# Eighteen Questions for a Binder: Reading an Interface One Mutant at a Time

The target is the stress-response A/B barrel domain-containing protein from *Acrocarpospora pleiomorpha*.

Target sequence: MLEINVANADEFAGRSTDRRRVMSIIDHILERKWRIAAELPHEEVAMLIHCVTLKFRDSASAADIETFAQAVAALPGRLDFPIRTRQGRDLGERPANADYAIVTEFETLEDFNAYLVHPAHLALPREPVESMQSVQFRVKVPDA

Starting binder sequence: FEYLQKLFRRYLKANYSSEKTQERLFKIAQSGLRAYYDERAAKGLDGEDDQDDLFDDIVERMQL

This is the structural model for those sequences.
Amino acid sequence: MLEINVANADEFAGRSTDRRRVMSIIDHILERKWRIAAELPHEEVAMLIHCVTLKFRDSASAADIETFAQAVAALPGRLDFPIRTRQGRDLGERPANADYAIVTEFETLEDFNAYLVHPAHLALPREPVESMQSVQFRVKVPDA
Amino acid sequence: FEYLQKLFRRYLKANYSSEKTQERLFKIAQSGLRAYYDERAAKGLDGEDDQDDLFDDIVERMQL
Repeated sequence: MLEINVANADEFAGRSTDRRRVMSIIDHILERKWRIAAELPHEEVAMLIHCVTLKFRDSASAADIETFAQAVAALPGRLDFPIRTRQGRDLGERPANADYAIVTEFETLEDFNAYLVHPAHLALPREPVESMQSVQFRVKVPDA
Repeated sequence: FEYLQKLFRRYLKANYSSEKTQERLFKIAQSGLRAYYDERAAKGLDGEDDQDDLFDDIVERMQL
């Protein structure tokens, strides 16, 4: 018995992909995650973490990956608000893992939203990236 | 460029429930959308079919 049919976008992709359908499904999923995060108390001092895991294309050269990594490392200096980013390759011990991770700390949701659409972010040389997933969550800021 | 902005407004409406949030993100995004569009329009990629493709790429880039 097979019926893992949570993503029904394939039903429409067989004839033609309707962008509105796909965007509606994505919106439902993202709205739930966004709604949960929006319920966190603003009174608590918290930092926003944007955690990305990604896989590189098999065709990606080491030079292309290095260019991508350098562009990511340069992002803090190109924004007018503070971020801290860390990145690195997966340890390579578990075959189901992604290839690379980028973890970025933001002071506010407003800064994260500005980052998403910032020209420097949109211009990242993502050619070597095949796929990615991300999560945004809050952590308590240590006493500083 | 107006068509690309219309697509982005529809994206925001589909992905954010608050109209206030949608308006704020649209305002923040406009300079980036303009820069991205102008780069492609200089290459002649400014038709509506081209702007659909540009928008799909923008959405992918936003995931990083």

The structures here are modelled, and so are the verdicts on binding that rest on them; nothing has been measured.

## 1. Phenylalanine 8, tyrosine 16 and leucine 64

What happens when the first mutant combines phenylalanine 8 to leucine, tyrosine 16 to glutamine and leucine 64 to phenylalanine? In the starting binder, Phe8 on helix 1 grazes target Val117, and Tyr16, in the loop after it, grazes Asn113 and Leu116. Leu64, at the chain's end, lies against Phe68, His121, Leu124 and Met132, while its backbone hydrogen-bonds to His50.

The mutant is predicted to bind far more weakly, so the starting design remains the current lead. The model finds no reliable placement for it, leaving no new contacts to read. A bulkier ring at 64 may crowd a pocket that leucine fills, but the three edits cannot be separated.

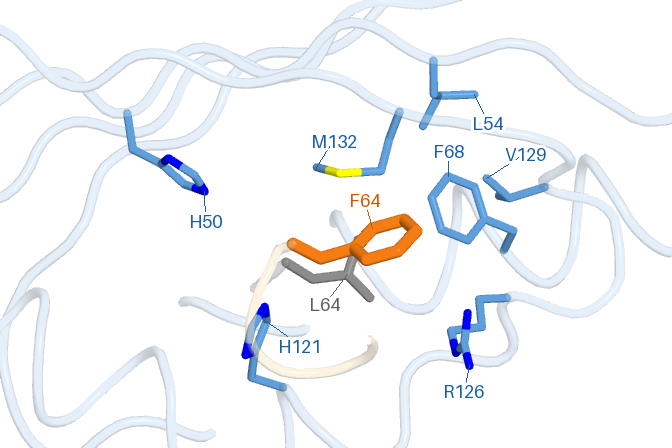
Binder edit leucine 64 to phenylalanine, old side chain gray and new one orange, with target residues in blue including His50, Phe68, His121 and Met132. Each close-up shows one of several predicted models, with close polar atoms joined by dashes; some don't hold up in repeat predictions, and the text doesn't count them.

## 2. Asparagine 15 and isoleucine 58

Can the binder take asparagine 15 to aspartate together with isoleucine 58 to histidine? Asn15, near the end of helix 1, has no steady target contact. Ile58, on helix 3, just reaches target Leu122.

This pair is predicted to diminish binding, and the lead is unchanged. Again no dependable pose emerges. Histidine is more polar than isoleucine, which may suit a leucine neighbor less well, though the aspartate could also contribute.

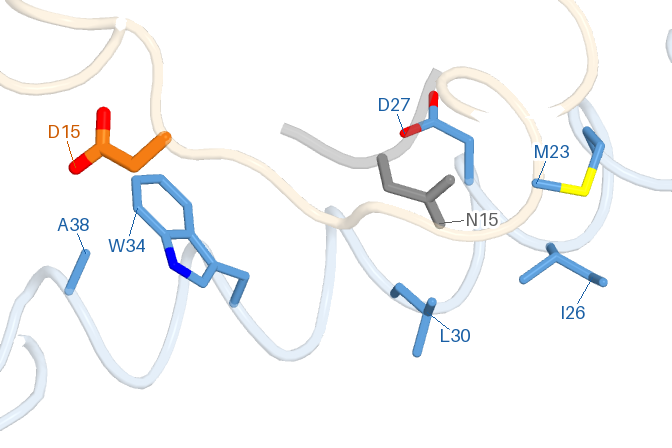
Asparagine 15 to aspartate, laid onto the earlier design's pose, near target Met23, Asp27, Leu30 and Trp34.

## 3. Phenylalanine 8, glycine 32 and glutamate 60

How does the interface respond to phenylalanine 8 to isoleucine, glycine 32 to phenylalanine and glutamate 60 to alanine? Phe8 grazes target Val117, and Gly32, on helix 2, comes near Pro119. Glu60, on helix 3, does more: it lies along Arg126 and forms a salt bridge with it.

The mutant underperforms the current lead in silico and is set aside. Its placement is too uncertain to show new contacts. Alanine cannot replace the negative charge facing Arg126, a plausible part of the loss, but only a part that these combined edits leave unproven.

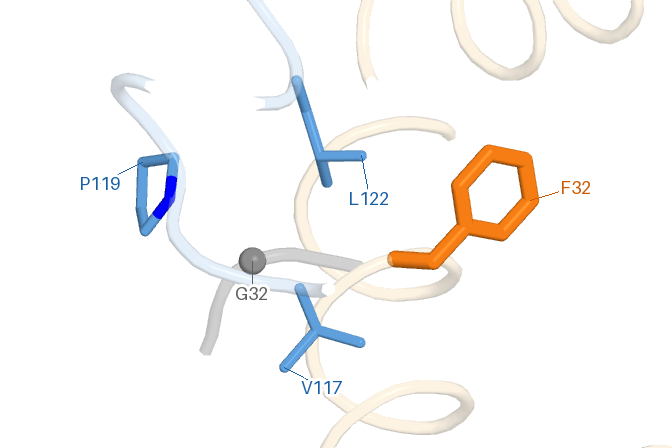
Glycine 32 to phenylalanine, laid onto the earlier design's pose, beside target Val117, Pro119 and Leu122.

## 4. Arginine 10 and glutamine 22

Do residues away from the interface matter? This mutant carries arginine 10 to glutamine on helix 1 and glutamine 22 to arginine on helix 2. Neither original side chain holds a steady target contact.

Predicted affinity is higher, and both edits pass into the new current lead. The new residues do not touch the target steadily either. Instead, Tyr16 now hydrogen-bonds to and rests against target Asn113, and Ile28 reaches His118. How the edits bring this about is not clear from the contacts.

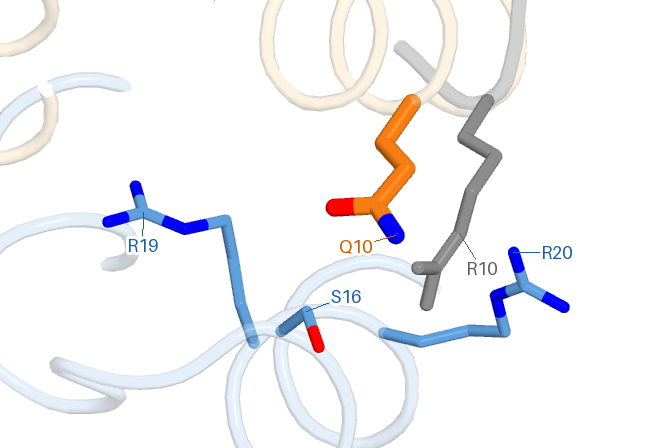
Arginine 10 to glutamine, with target Ser16, Arg19 and Arg20.

## 5. Aspartate 52 and glutamine 63

What if helix 3 receives aspartate 52 to proline and glutamine 63 to serine? Asp52 has no steady contact, whereas Gln63 lies against target Met132.

The pair is predicted to be deleterious, so the lead holds. Ser63 only skims Met132, and the whole pose shifts: Tyr36 loses its hydrogen bond to the backbone of Leu122 and its packing there. Serine is shorter than glutamine, which may explain the thinner contact at 63, but proline can disturb a helix, so the blame stays shared.

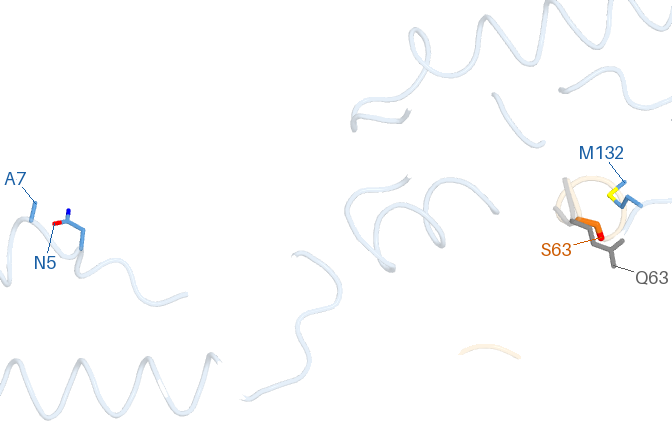
Glutamine 63 to serine, with target Asn5, Ala7 and Met132.

## 6. Tyrosine 36

Is a tyrosine that both hydrogen-bonds and packs worth keeping? This mutant has a single edit, tyrosine 36 to leucine. In the lead, Tyr36 on helix 2 hydrogen-bonds to the backbone of target Leu122 and Ala123 and rests against both.

Leucine is predicted to boost binding by a wide margin, and it joins the current lead. Yet Leu36 merely brushes Leu122. Elsewhere, salt bridges from Arg24 to Glu110 and from Arg61 to Glu127 disappear, as does Met62's packing on Leu122. The contact list does not explain the gain; it shows that more contacts need not mean a better prediction.

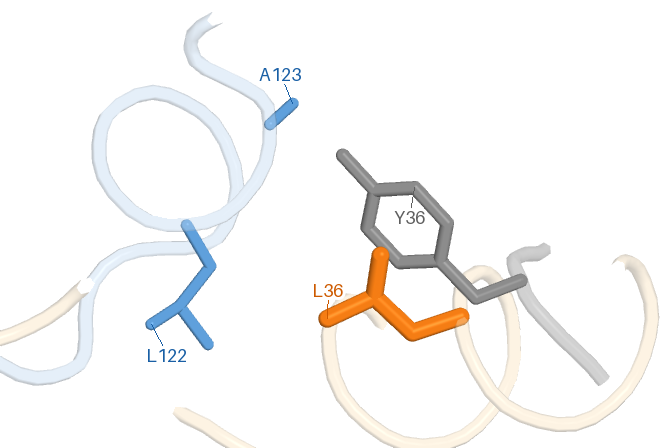
Tyrosine 36 to leucine, facing target Leu122 and Ala123.

## 7. Arginine 24

With its salt bridge gone, does arginine 24 still matter? The edit is arginine 24 to asparagine. In the lead, this helix 2 residue only lightly meets target Glu110 and Ala114.

It matters a great deal in the model: the mutant is predicted to bind much more weakly, and the lead keeps its arginine. Asn24 still skims Glu110 but no longer reaches Ala114. Asparagine is shorter and uncharged, so losing a positive charge near an acidic residue is a likely reason.

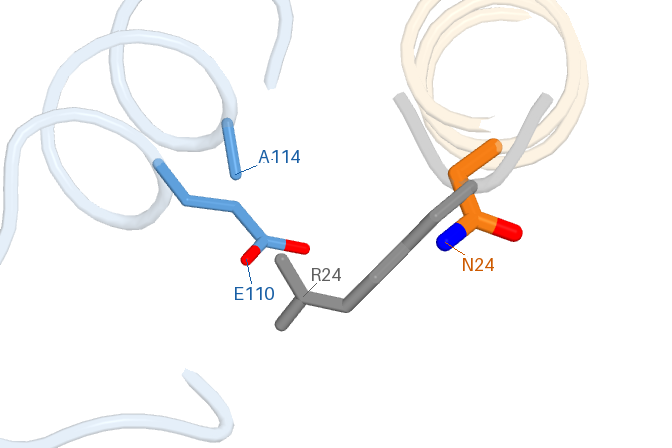
Arginine 24 to asparagine, near target Glu110 and Ala114.

## 8. Isoleucine 28

How much can one small trim to a greasy side chain change? The edit is isoleucine 28 to valine, on helix 2, where Ile28 rests against target Ala114, Val117 and His118.

Predicted affinity is far lower, and the lead stands. Val28 keeps Val117 and His118 but loses Ala114. The pose even gains a salt bridge from Arg24 to Glu110 and packing of Leu64 on Arg126, neither of which rescues it. Valine's smaller size probably leaves this nonpolar patch less well filled.

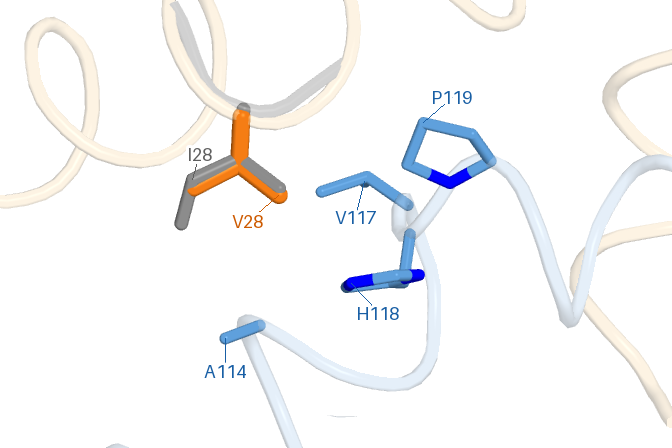
Isoleucine 28 to valine, among target Ala114, Val117, His118 and Pro119.

## 9. Tyrosine 16

Can a charged residue stand in for tyrosine 16? The edit is tyrosine 16 to glutamate. In the lead, the tyrosine hydrogen-bonds to target Asn113 and lies against it.

Glutamate is predicted to be strongly deleterious, leaving the lead as it was. With no trustworthy pose, its contacts cannot be read. It lacks the aromatic ring that covers Asn113, and a charge is a poor substitute for that surface.

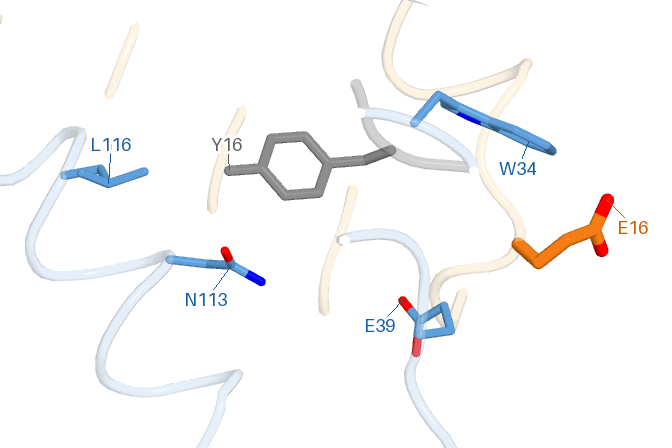
Tyrosine 16 to glutamate, laid onto the earlier design's pose, near target Trp34, Asn113 and Leu116.

## 10. Alanine 14, leucine 25 and glutamine 63

What do three modest-looking edits do together: alanine 14 to methionine, leucine 25 to isoleucine and glutamine 63 to glutamate? Ala14 has no steady contact. Leu25 rests against target Asn113 and Val117, and Gln63 packs beside Met132 while hydrogen-bonding to its backbone.

The mutant falls far short of the lead in silico and is dropped. Ile25 keeps both neighbors, and Glu63 keeps Met132 but loses the hydrogen bond. Met62 gains Val117, while Tyr16 loses its hydrogen bond to Asn113, Ile28 loses His118 and Arg61 loses the backbone of Leu124. These scattered losses may add up, but no single edit can be held responsible.

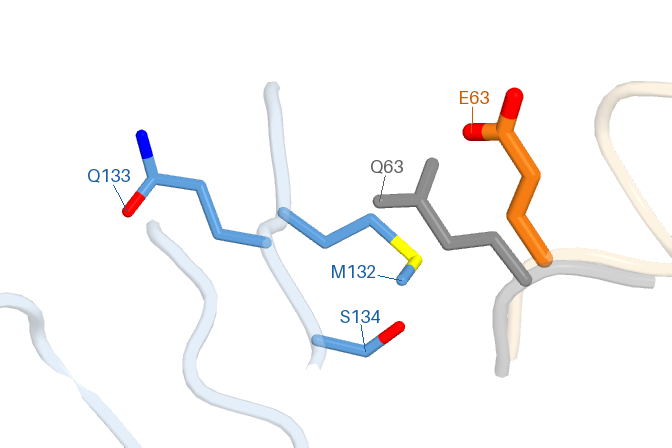
Glutamine 63 to glutamate, with target Met132, Gln133 and Ser134.

## 11. Aspartate 57 and glutamine 63

Does a longer acid, paired with a longer base, change anything? The edits are aspartate 57 to glutamate and glutamine 63 to arginine, both on helix 3. Asp57 forms a salt bridge with target Arg126; Gln63 has the Met132 contacts just described.

The pair is predicted to be neutral, so the lead is not replaced. Arg63 keeps the packing and the backbone hydrogen bond at Met132, but Glu57 loses Arg126. Leu25 gains Ala114, Arg61 moves off Arg126 and the backbone of Leu124, and Leu64's backbone loses Tyr115. Gains and losses may simply offset.

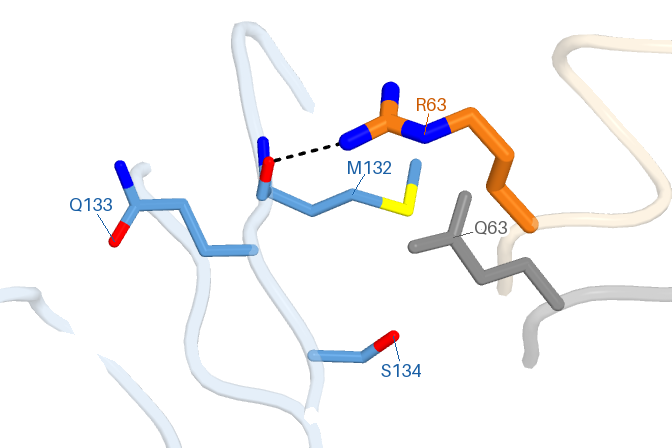
Glutamine 63 to arginine, with target Met132, Gln133 and Ser134.

## 12. Tyrosine 11, isoleucine 28 and arginine 61

What follows from tyrosine 11 to arginine, isoleucine 28 to alanine and arginine 61 to glutamate? Tyr11 has no steady contact. Ile28 fills the patch at target Ala114, Val117 and His118. Arg61 hydrogen-bonds to the backbone of Leu122 and Leu124 and rests against Leu122 and Arg126, despite sharing Arg126's positive charge.

Binding is predicted to be greatly diminished, and the lead carries on. No reliable pose forms. Alanine removes much of the nonpolar bulk at 28, a likely contributor, though the other two edits may weigh just as much.

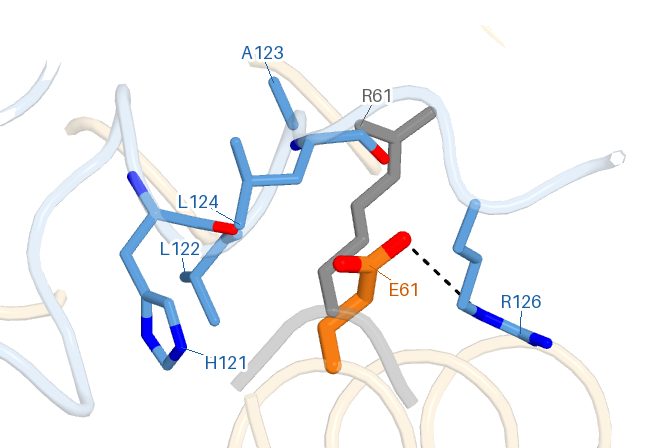
Arginine 61 to glutamate, around target Leu122, Leu124 and Arg126.

## 13. Phenylalanine 8, asparagine 15 and tyrosine 16

If the ring at 16 stays but its hydroxyl goes, is that enough? This mutant has tyrosine 16 to phenylalanine, alongside phenylalanine 8 to tryptophan and asparagine 15 to glutamate. Phe8 now rests against target Val117, Asn15 touches nothing steadily, and Tyr16 holds Asn113.

The trio is predicted to bind far more weakly, and the lead is retained. Its placement is unreliable. Phenylalanine cannot make tyrosine's hydrogen bond, which may hurt beside polar Asn113, but the larger ring at 8 and the new charge at 15 remain suspects.

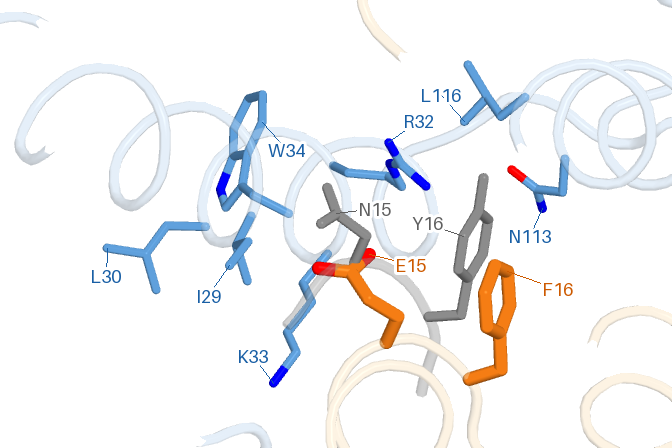
Asparagine 15 to glutamate and tyrosine 16 to phenylalanine, near target Leu30, Trp34, Asn113 and Leu116.

## 14. Serine 17, isoleucine 28 and aspartate 57

Can leucine replace isoleucine 28 when serine 17 to proline and aspartate 57 to glutamate come with it? Ser17, in the loop after helix 1, has no steady contact; Ile28 and Asp57 keep their nonpolar patch and their Arg126 salt bridge.

Predicted affinity is lower, and the lead stays put. Oddly, the contacts look richer: Leu28 keeps all its neighbors and adds Pro119, Glu57 keeps its salt bridge, Arg24 pairs with Glu110 and Leu64 reaches Arg126. The contacts do not account for the loss.

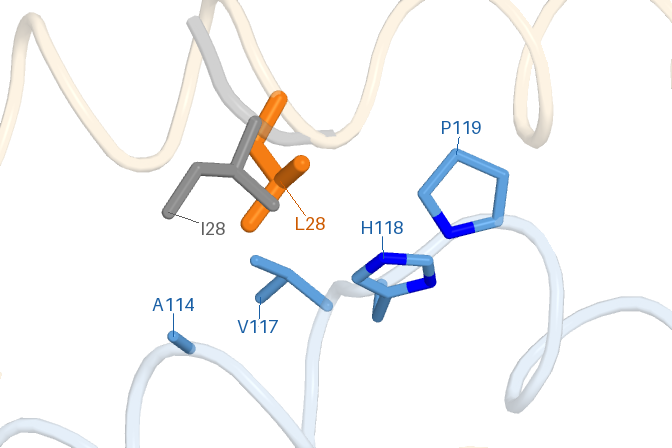
Isoleucine 28 to leucine, among target Ala114, Val117, His118 and Pro119.

## 15. Alanine 14, arginine 24 and glycine 32

What does helix 2 make of arginine 24 to valine and glycine 32 to aspartate, with alanine 14 to glycine on helix 1? Ala14 has no steady contact, Arg24 lightly meets target Glu110 and Ala114, and Gly32 comes near Pro119 and Leu122.

The mutant is predicted to be severely deleterious, so the lead survives. No firm pose is found. Valine lacks arginine's positive charge near Glu110, and aspartate puts a charge beside nonpolar neighbors; either could contribute.

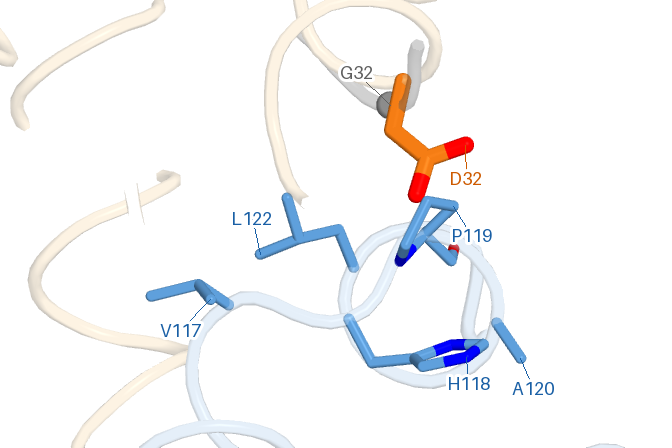
Glycine 32 to aspartate, laid onto the earlier design's pose, near target Val117, Pro119 and Leu122.

## 16. Serine 17

Could an idle loop residue be put to work? The edit is serine 17 to methionine, at a position with no steady target contact.

The mutant underperforms the lead by a wide margin in silico and is discarded. Met17 does find a partner, target Trp34, but the pose shifts. Arg24 now packs and forms a salt bridge with Glu110, and Glu60 lies against Arg126. A greasy side chain may favor a different, less suitable placement despite these added contacts.

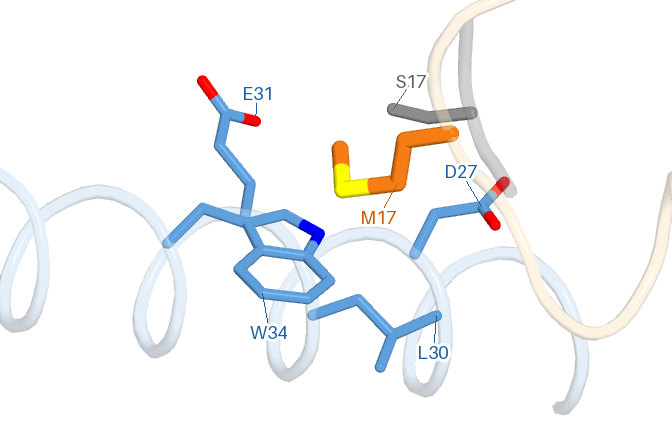
Serine 17 to methionine, the old binder laid onto the new pose, with target Asp27, Leu30, Glu31 and Trp34.

## 17. Asparagine 15 and leucine 25

What if asparagine 15 to tryptophan adds a large ring while leucine 25 to glutamine adds polarity? Asn15 has no steady contact; Leu25 rests against target Asn113 and Val117.

Much weaker binding is predicted, and the lead is kept. Trp15 reaches Ile29, and Gln25 hydrogen-bonds to the backbone of Asn113 and stays against that residue, but Val117 is lost and the pose shifts. Polar glutamine is probably a poorer match for Val117 than leucine, though the tryptophan may be what moves the binder.

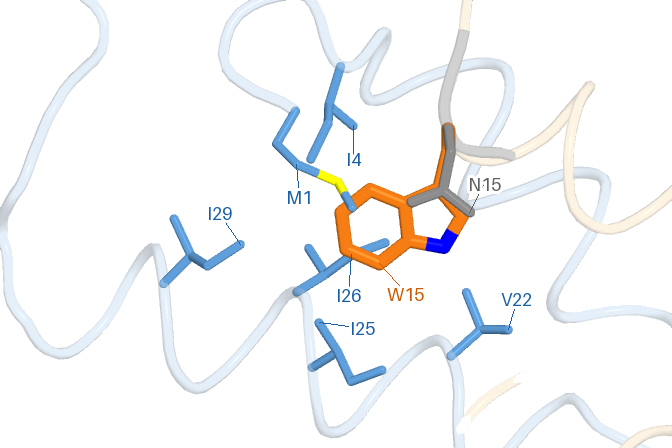
Asparagine 15 to tryptophan, the old binder laid onto the new pose, with target Ile4, Val22, Ile26 and Ile29.

## 18. Phenylalanine 1, aspartate 52 and glutamate 60

Does a shorter acid at 60 still serve? This mutant combines glutamate 60 to aspartate with phenylalanine 1 to methionine and aspartate 52 to glutamate. Glu60 forms a salt bridge with target Arg126; Phe1 and Asp52 have no steady contact.

The trio is predicted to be beneficial, and all three edits enter the lead. Asp60 keeps the salt bridge and also packs against Arg126, while residues 1 and 52 still touch nothing steadily. Keeping a negative charge opposite Arg126 fits the result, but the edits were not tested apart.

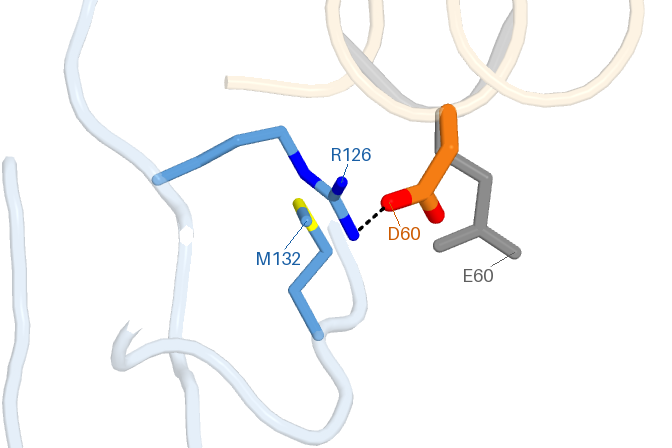
Glutamate 60 to aspartate, with target Arg126 and Met132.

This last lead is the best design overall, predicted to bind far more tightly than the starting binder.

Final binder sequence: MEYLQKLFRQYLKANYSSEKTRERLFKIAQSGLRALYDERAAKGLDGEDDQEDLFDDIVDRMQL

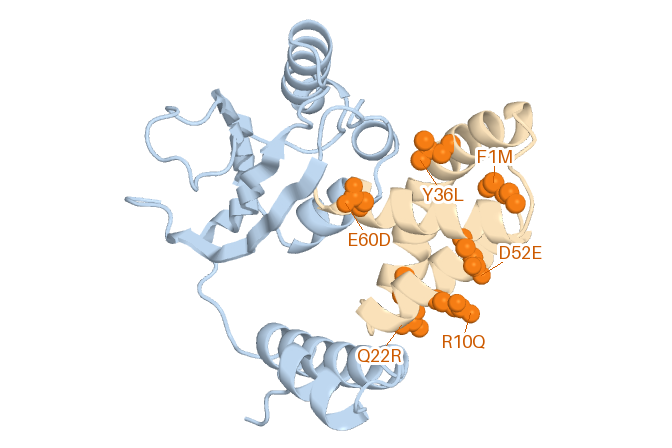
The whole final complex, target pale blue and binder pale orange, with side chains that differ from the start shown as orange spheres.

## What this target wants from a binder

The predictions favor a nonpolar strip on helix 2. Isoleucine 28 sits against Ala114, Val117 and His118, and even valine alone costs a lot there; leucine and alanine also fail, though in company. Leucine 25 belongs to the same strip, and its evidence comes only from combined edits.

At the strip's edges, polarity and charge count. Tyrosine 16 suits Asn113, where glutamate alone fails badly and glutamine and phenylalanine fare no better in combinations. Arginine 24 suits the neighborhood of Glu110, since asparagine alone is much worse. Extra contacts there do not guarantee a gain, however.

On helix 3, acids at 57 and 60 face Arg126. Aspartate at 60 appears in the best design, while alanine there appears in a weaker mutant. Arginine 61 and leucine 64 hold the neighboring surface, and their replacements appear only in poor combinations. Position 63 looks more tolerant: arginine is part of a neutral pair, while serine and glutamate sit in losing sets.

Leucine at 36 is strongly favored over tyrosine, for reasons the contacts do not reveal. The main things to avoid are methionine at 17, charge in place of tyrosine 16, and any trimming of isoleucine 28. Bulk or charge at 15 and 32 also looks risky, but those edits never appear alone.